# Designing a minibinder for an Immunity protein 40 domain-containing protein

Our target is an Immunity protein 40 domain-containing protein from Bacteroidales.

Target sequence: MSDIEKIKIFYQDKGRDLKKIKGYSEDDVINRALDKREALEALELFYNLEIPVLGGDVFYVKDNDEIDWTNDNWYIDQLENETDVQFLKRSIEESRNYVNSYNNPFLNNSLFLFDIIYRKL

Starting binder: MDEETKKILEEGLEKAKEIIKEEYGDYDGEYDIKRVQVSDAFSDSSEILLIRVQLVPKNDPNVIFYVRIFKNLDTGKMTVVVNKQEKKN

Predicted starting complex, target first:
Amino acid sequence: MSDIEKIKIFYQDKGRDLKKIKGYSEDDVINRALDKREALEALELFYNLEIPVLGGDVFYVKDNDEIDWTNDNWYIDQLENETDVQFLKRSIEESRNYVNSYNNPFLNNSLFLFDIIYRKL
Amino acid sequence: MDEETKKILEEGLEKAKEIIKEEYGDYDGEYDIKRVQVSDAFSDSSEILLIRVQLVPKNDPNVIFYVRIFKNLDTGKMTVVVNKQEKKN
Repeated sequence: MSDIEKIKIFYQDKGRDLKKIKGYSEDDVINRALDKREALEALELFYNLEIPVLGGDVFYVKDNDEIDWTNDNWYIDQLENETDVQFLKRSIEESRNYVNSYNNPFLNNSLFLFDIIYRKL
Repeated sequence: MDEETKKILEEGLEKAKEIIKEEYGDYDGEYDIKRVQVSDAFSDSSEILLIRVQLVPKNDPNVIFYVRIFKNLDTGKMTVVVNKQEKKN
């Protein structure tokens, strides 16, 4: 089973659609934003597949079940002196730390969702 | 960055600046680009390029515009999403 197919299987029943992106085409983009537990599972999958994470965007679920942008995000770039193996490990660990520690004092008690951006296969 | 991706970035940034002016305000069109990341957005039927950009207005360094440029490489359609963040205290 290819890495792409493993990612598809993981995402088929996890996360929520990003309504903001639908103006492009609902059927053309299938990025899904994951809750905290799902995001940590996805990071484990990416680590096992040896796929570095480039960062992500954070969304929240409004009272009417609509999803909106928190305006929070993170970026991870490979350092000049960093090997690919070092970058993989750091990208996953930093993303895990970001997800675990994420807080937004203006949106306390909100359900937060993480759209993880990973390196092109 | 290859030449096609550079062209996509340039076109997307011009659209982003128009969106910023229309929705958030005039920043004299002068921005520092803090980050650019190129990746795929996965799709069932199309190859979609995603470019994430951070724009900081030169005249207001407490503001960051987060730009997502989606380019459908099969159809040529481009969608640009812009969100504004002000630094939090």

Every structure and binding effect here is computed rather than measured.

## Asp40→Met

We begin on the binder's second strand, where Asp40 forms a salt bridge with target Lys120. With methionine there, predicted binding is far stronger than the starting design's. Met40 nestles against target Ile4, Tyr118, Lys120 and Leu121, a largely nonpolar patch that probably rewards burial more than charge pairing. This design becomes the parent.

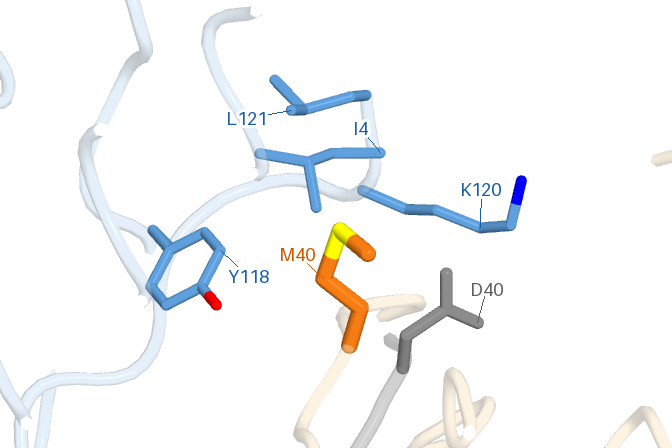
Asp40→Met, with the old side chain gray, the new one orange, and target Ile4, Tyr118, Lys120 and Leu121 blue. The close-ups each come from a single predicted structure, whose polar contacts are dashed; the text counts only contacts that most of the models share.

## Ser43→Ile

Further along, Ser43 grazes target Asp28 and Ile30. The predicted effect of isoleucine is detrimental. It finds no lasting contact, so the added hydrophobic surface probably goes unused.

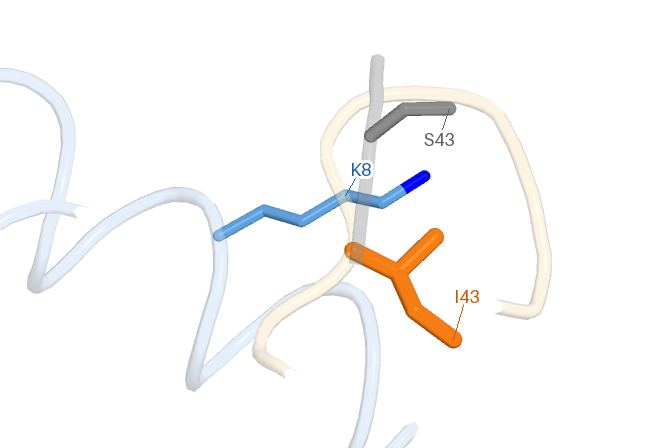
Ser43→Ile near target Lys8, with the old binder laid onto the new pose.

## Glu47→Val

On the third strand, Glu47 only brushes target Ile4. For modelled binding, valine is harmful. Even that faint touch disappears, though so small a change hardly explains the result.

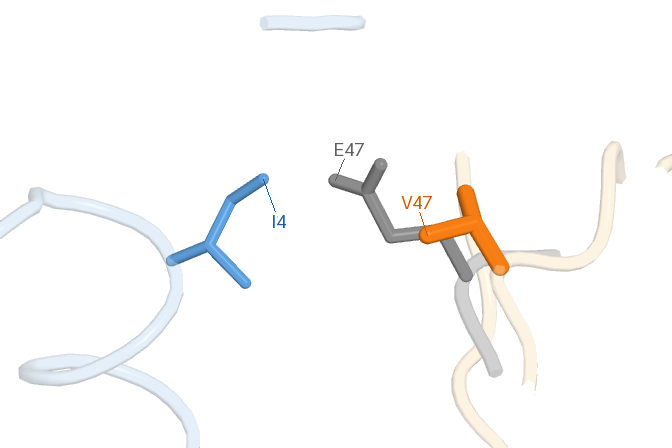
Glu47→Val near target Ile4.

## Ser39→Tyr

Ser39, on the second strand, hydrogen-bonds to the backbone of target Tyr118. The tyrosine design is predicted to bind far more weakly than the parent. The ring reaches target Leu54 and Ile117, but the hydrogen bond goes, and the binder's Met40 loses target Tyr118 and Leu121. Bulk here seems to dislodge the neighbor.

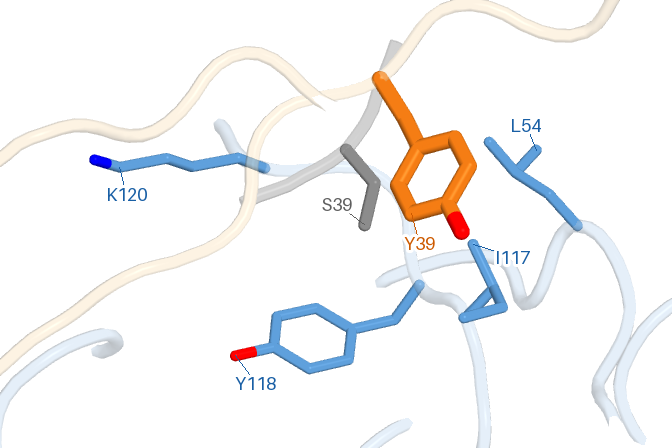
Ser39→Tyr with target Leu54, Ile117, Tyr118 and Lys120.

## Phe42→Lys and Arg52→Lys

Phe42 rests against target Ile4 and Lys8 and pairs backbones with Ile30. Arg52, on the third strand, contacts target Gly56, Tyr75 and Ile117 and forms a salt bridge with Asp57. The computed effect of two lysines is severely detrimental. No reliable bound structure emerges. Losing the aromatic ring, arginine's broad hydrogen-bonding group, or both could be responsible.

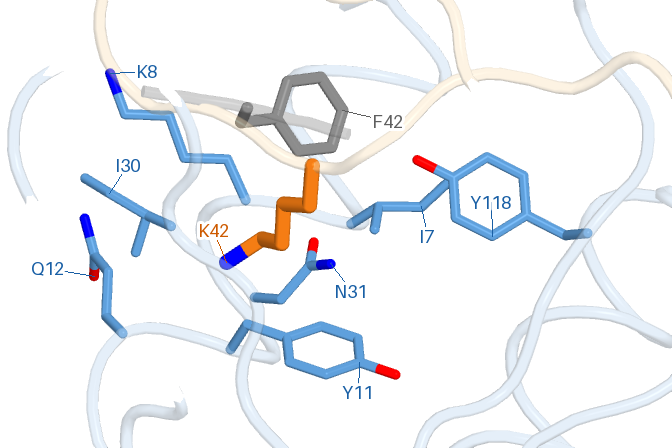
Phe42→Lys, with target residues including Ile7, Lys8, Ile30 and Tyr118.

## Thr79→Asn

Over on the fifth strand, Thr79 leans on target Ser25. Asparagine is predicted to harm binding. Its contact is with target Asp28 instead, and it may also suit a strand less well than threonine does.

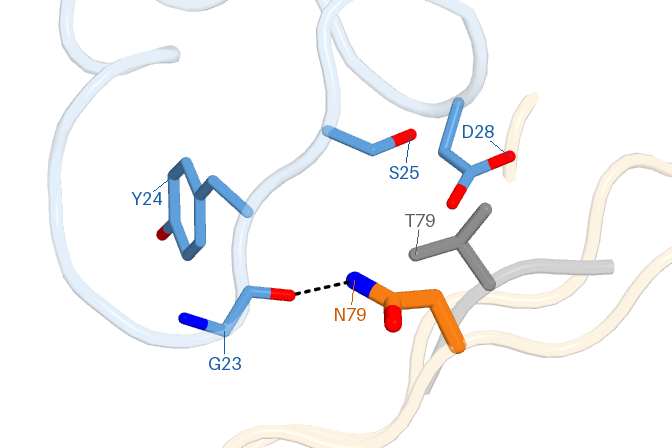
Thr79→Asn with target Gly23, Tyr24, Ser25 and Asp28.

## Asp44→Ser and Phe70→Arg

Asp44, in a loop, skims target Asp28 and Ile30, while Phe70, on the fourth strand, lies against target Tyr24 and Val29. This design's predicted binding is weaker than the parent's. Ser44 just reaches target Lys8, Arg70 keeps only Tyr24, and the second strand sheds contacts. Charge may suit this nonpolar spot poorly, but we cannot separate the substitutions.

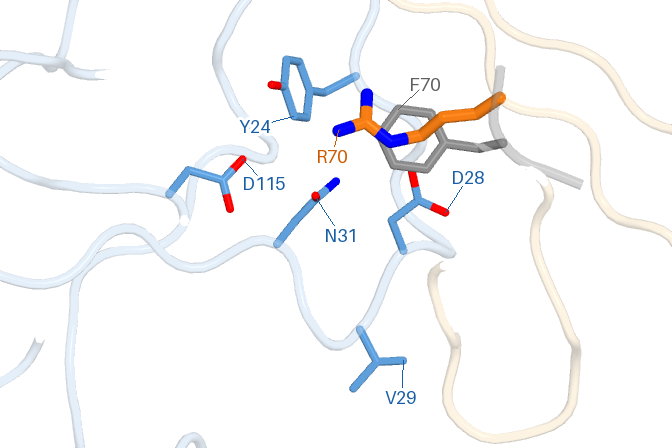
Phe70→Arg with target Tyr24, Asp28, Val29, Asn31 and Asp115.

## Met40→Leu

Back to Met40, which spans target Ile4, Tyr118, Lys120 and Leu121. The effect of leucine on modelled binding is unfavorable. It retains only Lys120, and the binder's Ser39 loses its hydrogen bond. Hydrophobicity alone appears insufficient without methionine's reach and flexibility.

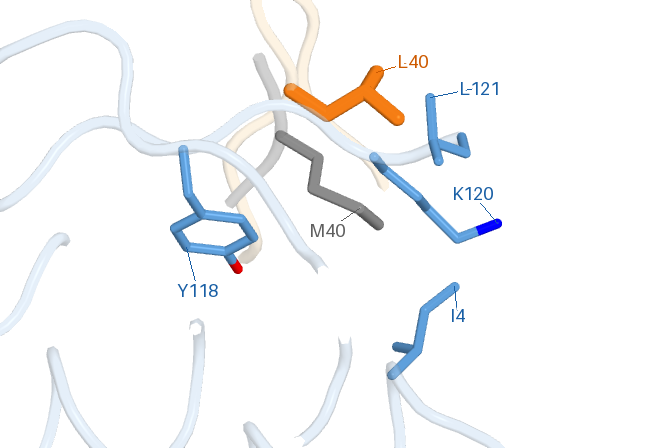
Met40→Leu with target Ile4, Tyr118, Lys120 and Leu121.

## Val81→Ile and Asn83→Ser

On the fifth strand, Val81 touches target Gly23, Tyr24 and Trp69, while Asn83 meets Trp69 and hydrogen-bonds to Asn71. For predicted binding, the pair is essentially inconsequential. Both replacements keep the same partners, probably because their chemistry is similar. The parent stays.

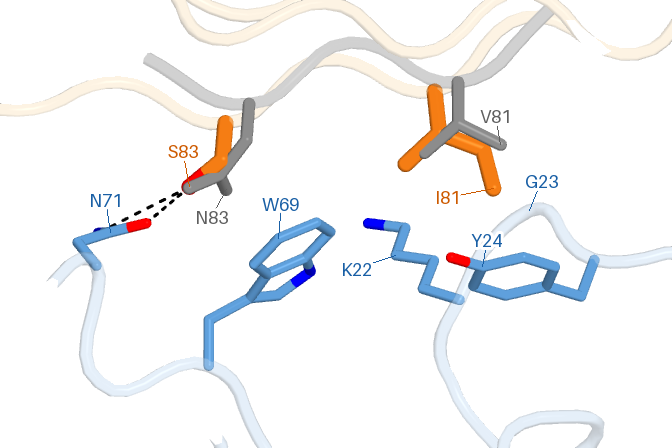
Val81→Ile and Asn83→Ser with target Lys22, Gly23, Tyr24, Trp69 and Asn71.

## Leu50→Phe and Arg68→Tyr

Leu50, on the third strand, scarcely reaches target Ile117. Arg68, on the fourth, contacts target Tyr24 and Trp69 and forms salt bridges with Asp57 and Asp115. Here predicted binding is stronger than the parent's. Phe50 settles onto Ile117, while Tyr68 lies against Trp69 and hydrogen-bonds to Asp57. Aromatic packing may outweigh the lost salt bridges, though neither substitution can be credited alone. We carry both forward.

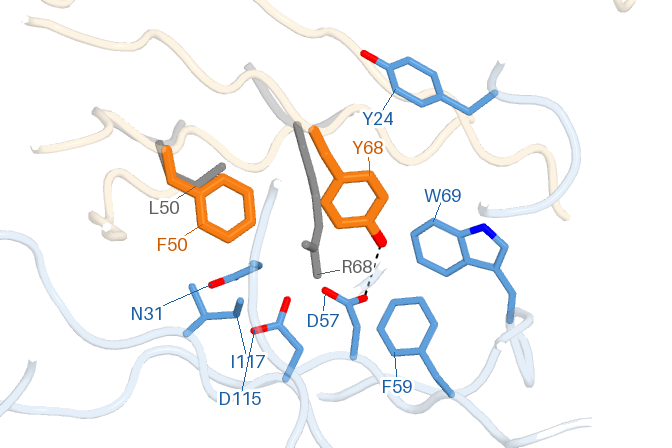
Leu50→Phe and Arg68→Tyr, with target residues including Asp57, Trp69, Asp115 and Ile117.

## Phe50→Gln and Gln85→Asn

Phe50 now covers target Ile117, and Gln85, on the fifth strand, hydrogen-bonds to the backbone of target Asn71. The predicted effect of these substitutions is strongly detrimental. Both replacements merely graze their partners, and the binder's Val38 and Ser39 lose their hydrogen bonds to the target. Polarity at 50 and shorter reach at 85 are both plausible causes.

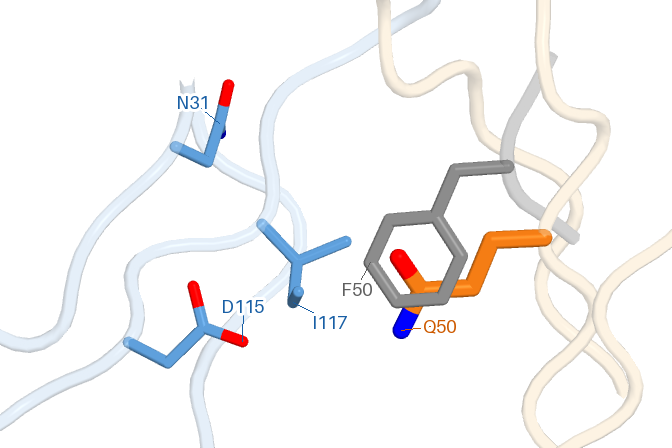
Phe50→Gln with target Asn31, Asp115 and Ile117.

## Asp28→Ala

The binder's own Asp28 sits in a loop with no persistent target contact. Alanine makes little difference to computed binding. It too stays clear of the target, which probably explains why, and we keep the parent.

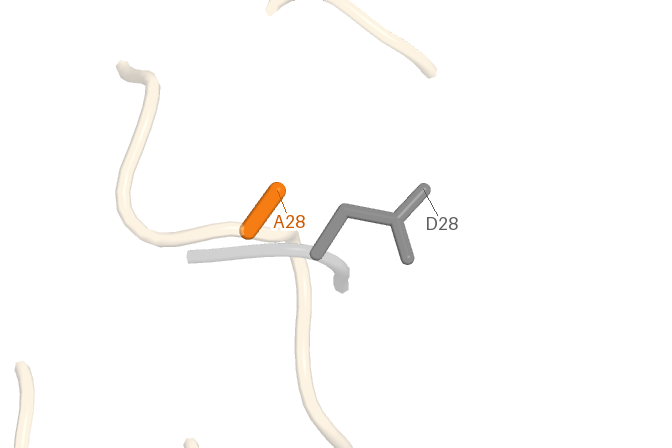
Asp28→Ala, with no target residue close enough to draw.

## Met40→Ile

Met40 holds its nonpolar patch and also makes a backbone hydrogen bond to target Tyr118. The isoleucine design is predicted to bind more weakly than the parent. It touches only Tyr118, without the hydrogen bond. As with leucine, a shorter, branched side chain seems unable to span the patch.

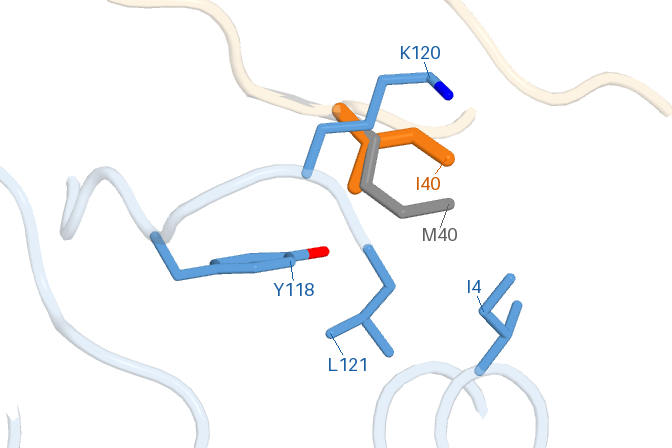
Met40→Ile with target Ile4, Tyr118, Lys120 and Leu121.

## Tyr66→Met

On the fourth strand, Tyr66 sits against target Asn73 and Tyr75. The effect of methionine on predicted binding is favorable. Met66 touches those residues and Asp57 only lightly, so its own contacts don't explain the gain. Perhaps flexibility lets its neighbors settle: the binder's Arg52 gains packing with target Gly56, and its Gln85 switches its hydrogen bond from target Asn71 to Asn73. This is our new parent.

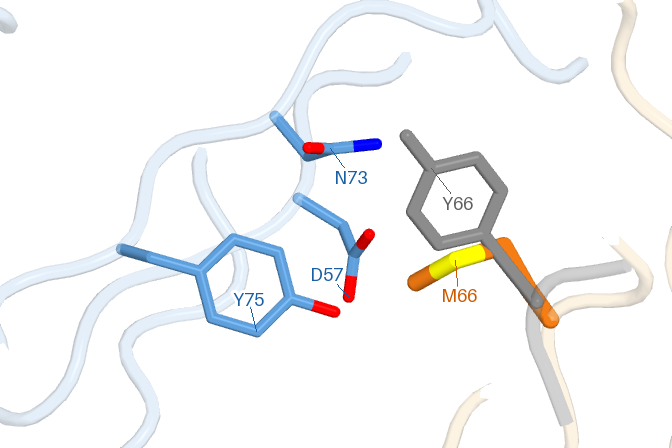
Tyr66→Met with target Asp57, Asn73 and Tyr75.

## Asp28→Ala and Met66→Ala

The binder's Asp28 remains away from the target, while Met66 brushes target Asp57, Asn73 and Tyr75. For modelled binding, the two alanines are harmful. Neither makes a lasting contact. Since Asp28→Ala alone was neutral in the previous parent, position 66 is the likelier cause, suggesting that some bulk is useful there.

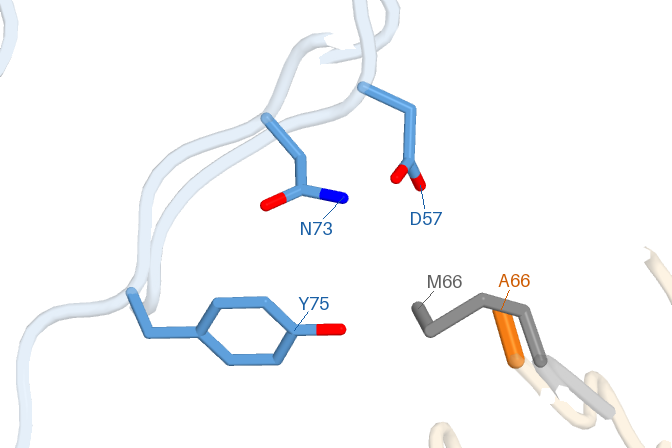
Met66→Ala with target Asp57, Asn73 and Tyr75.

## Ser39→His

Ser39 still hydrogen-bonds to the backbone of target Tyr118. With histidine, predicted binding is far weaker than the parent's. His39 keeps that bond and meets target Ile117 and Tyr118, but the binder's Val38 loses its backbone pairing with target Lys120, and Met40 loses target Ile4. As with tyrosine, a ring seems to crowd this strand out of place.

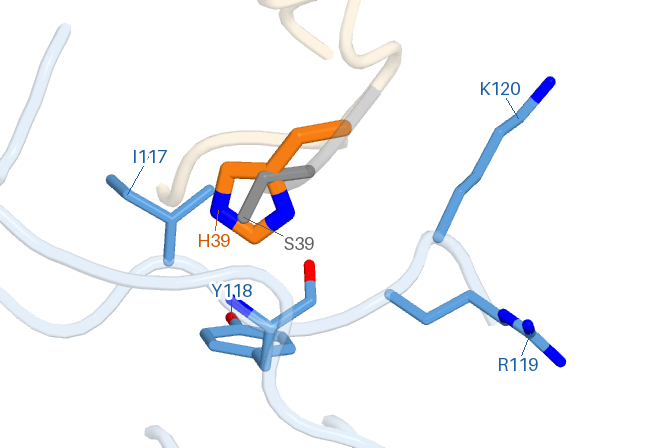
Ser39→His with target Ile117, Tyr118, Arg119 and Lys120.

## What this target wants

The best design carries Asp40→Met, Leu50→Phe, Tyr66→Met and Arg68→Tyr. Its modelled interface is confident, and its predicted binding is far stronger than at the start.

Final binder: MDEETKKILEEGLEKAKEIIKEEYGDYDGEYDIKRVQVSMAFSDSSEILFIRVQLVPKNDPNVIFMVYIFKNLDTGKMTVVVNKQEKKN

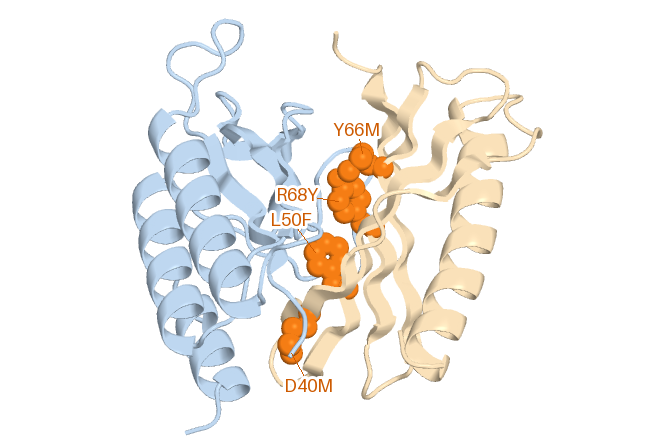
The final complex, with the target pale blue, the binder pale orange, and side chains that differ from the start as orange spheres.

The predictions favor a binder whose second strand lies snugly along target Tyr118 and Lys120, with backbone pairing at position 38, a small serine at 39, and a long, flexible methionine at 40 reaching target Ile4 and Leu121.

Across the sheet, they favor methionine at 66 and, on evidence from paired substitutions only, aromatic rings at 42, 50, 68 and 70, facing target Ile4, Ile117, Trp69 and Tyr24 respectively. With the same caveat, they support keeping the binder's Arg52 against target Asp57 and its Gln85 near target Asn71 and Asn73. Binder positions 81 and 83 tolerate a conservative pair of changes, and 28 accepts alanine.

The predictions argue against rings at 39, leucine or isoleucine at 40, asparagine at 79, probably alanine at 66, and hydrophobic substitutions at 43 and 47 that find nothing to touch.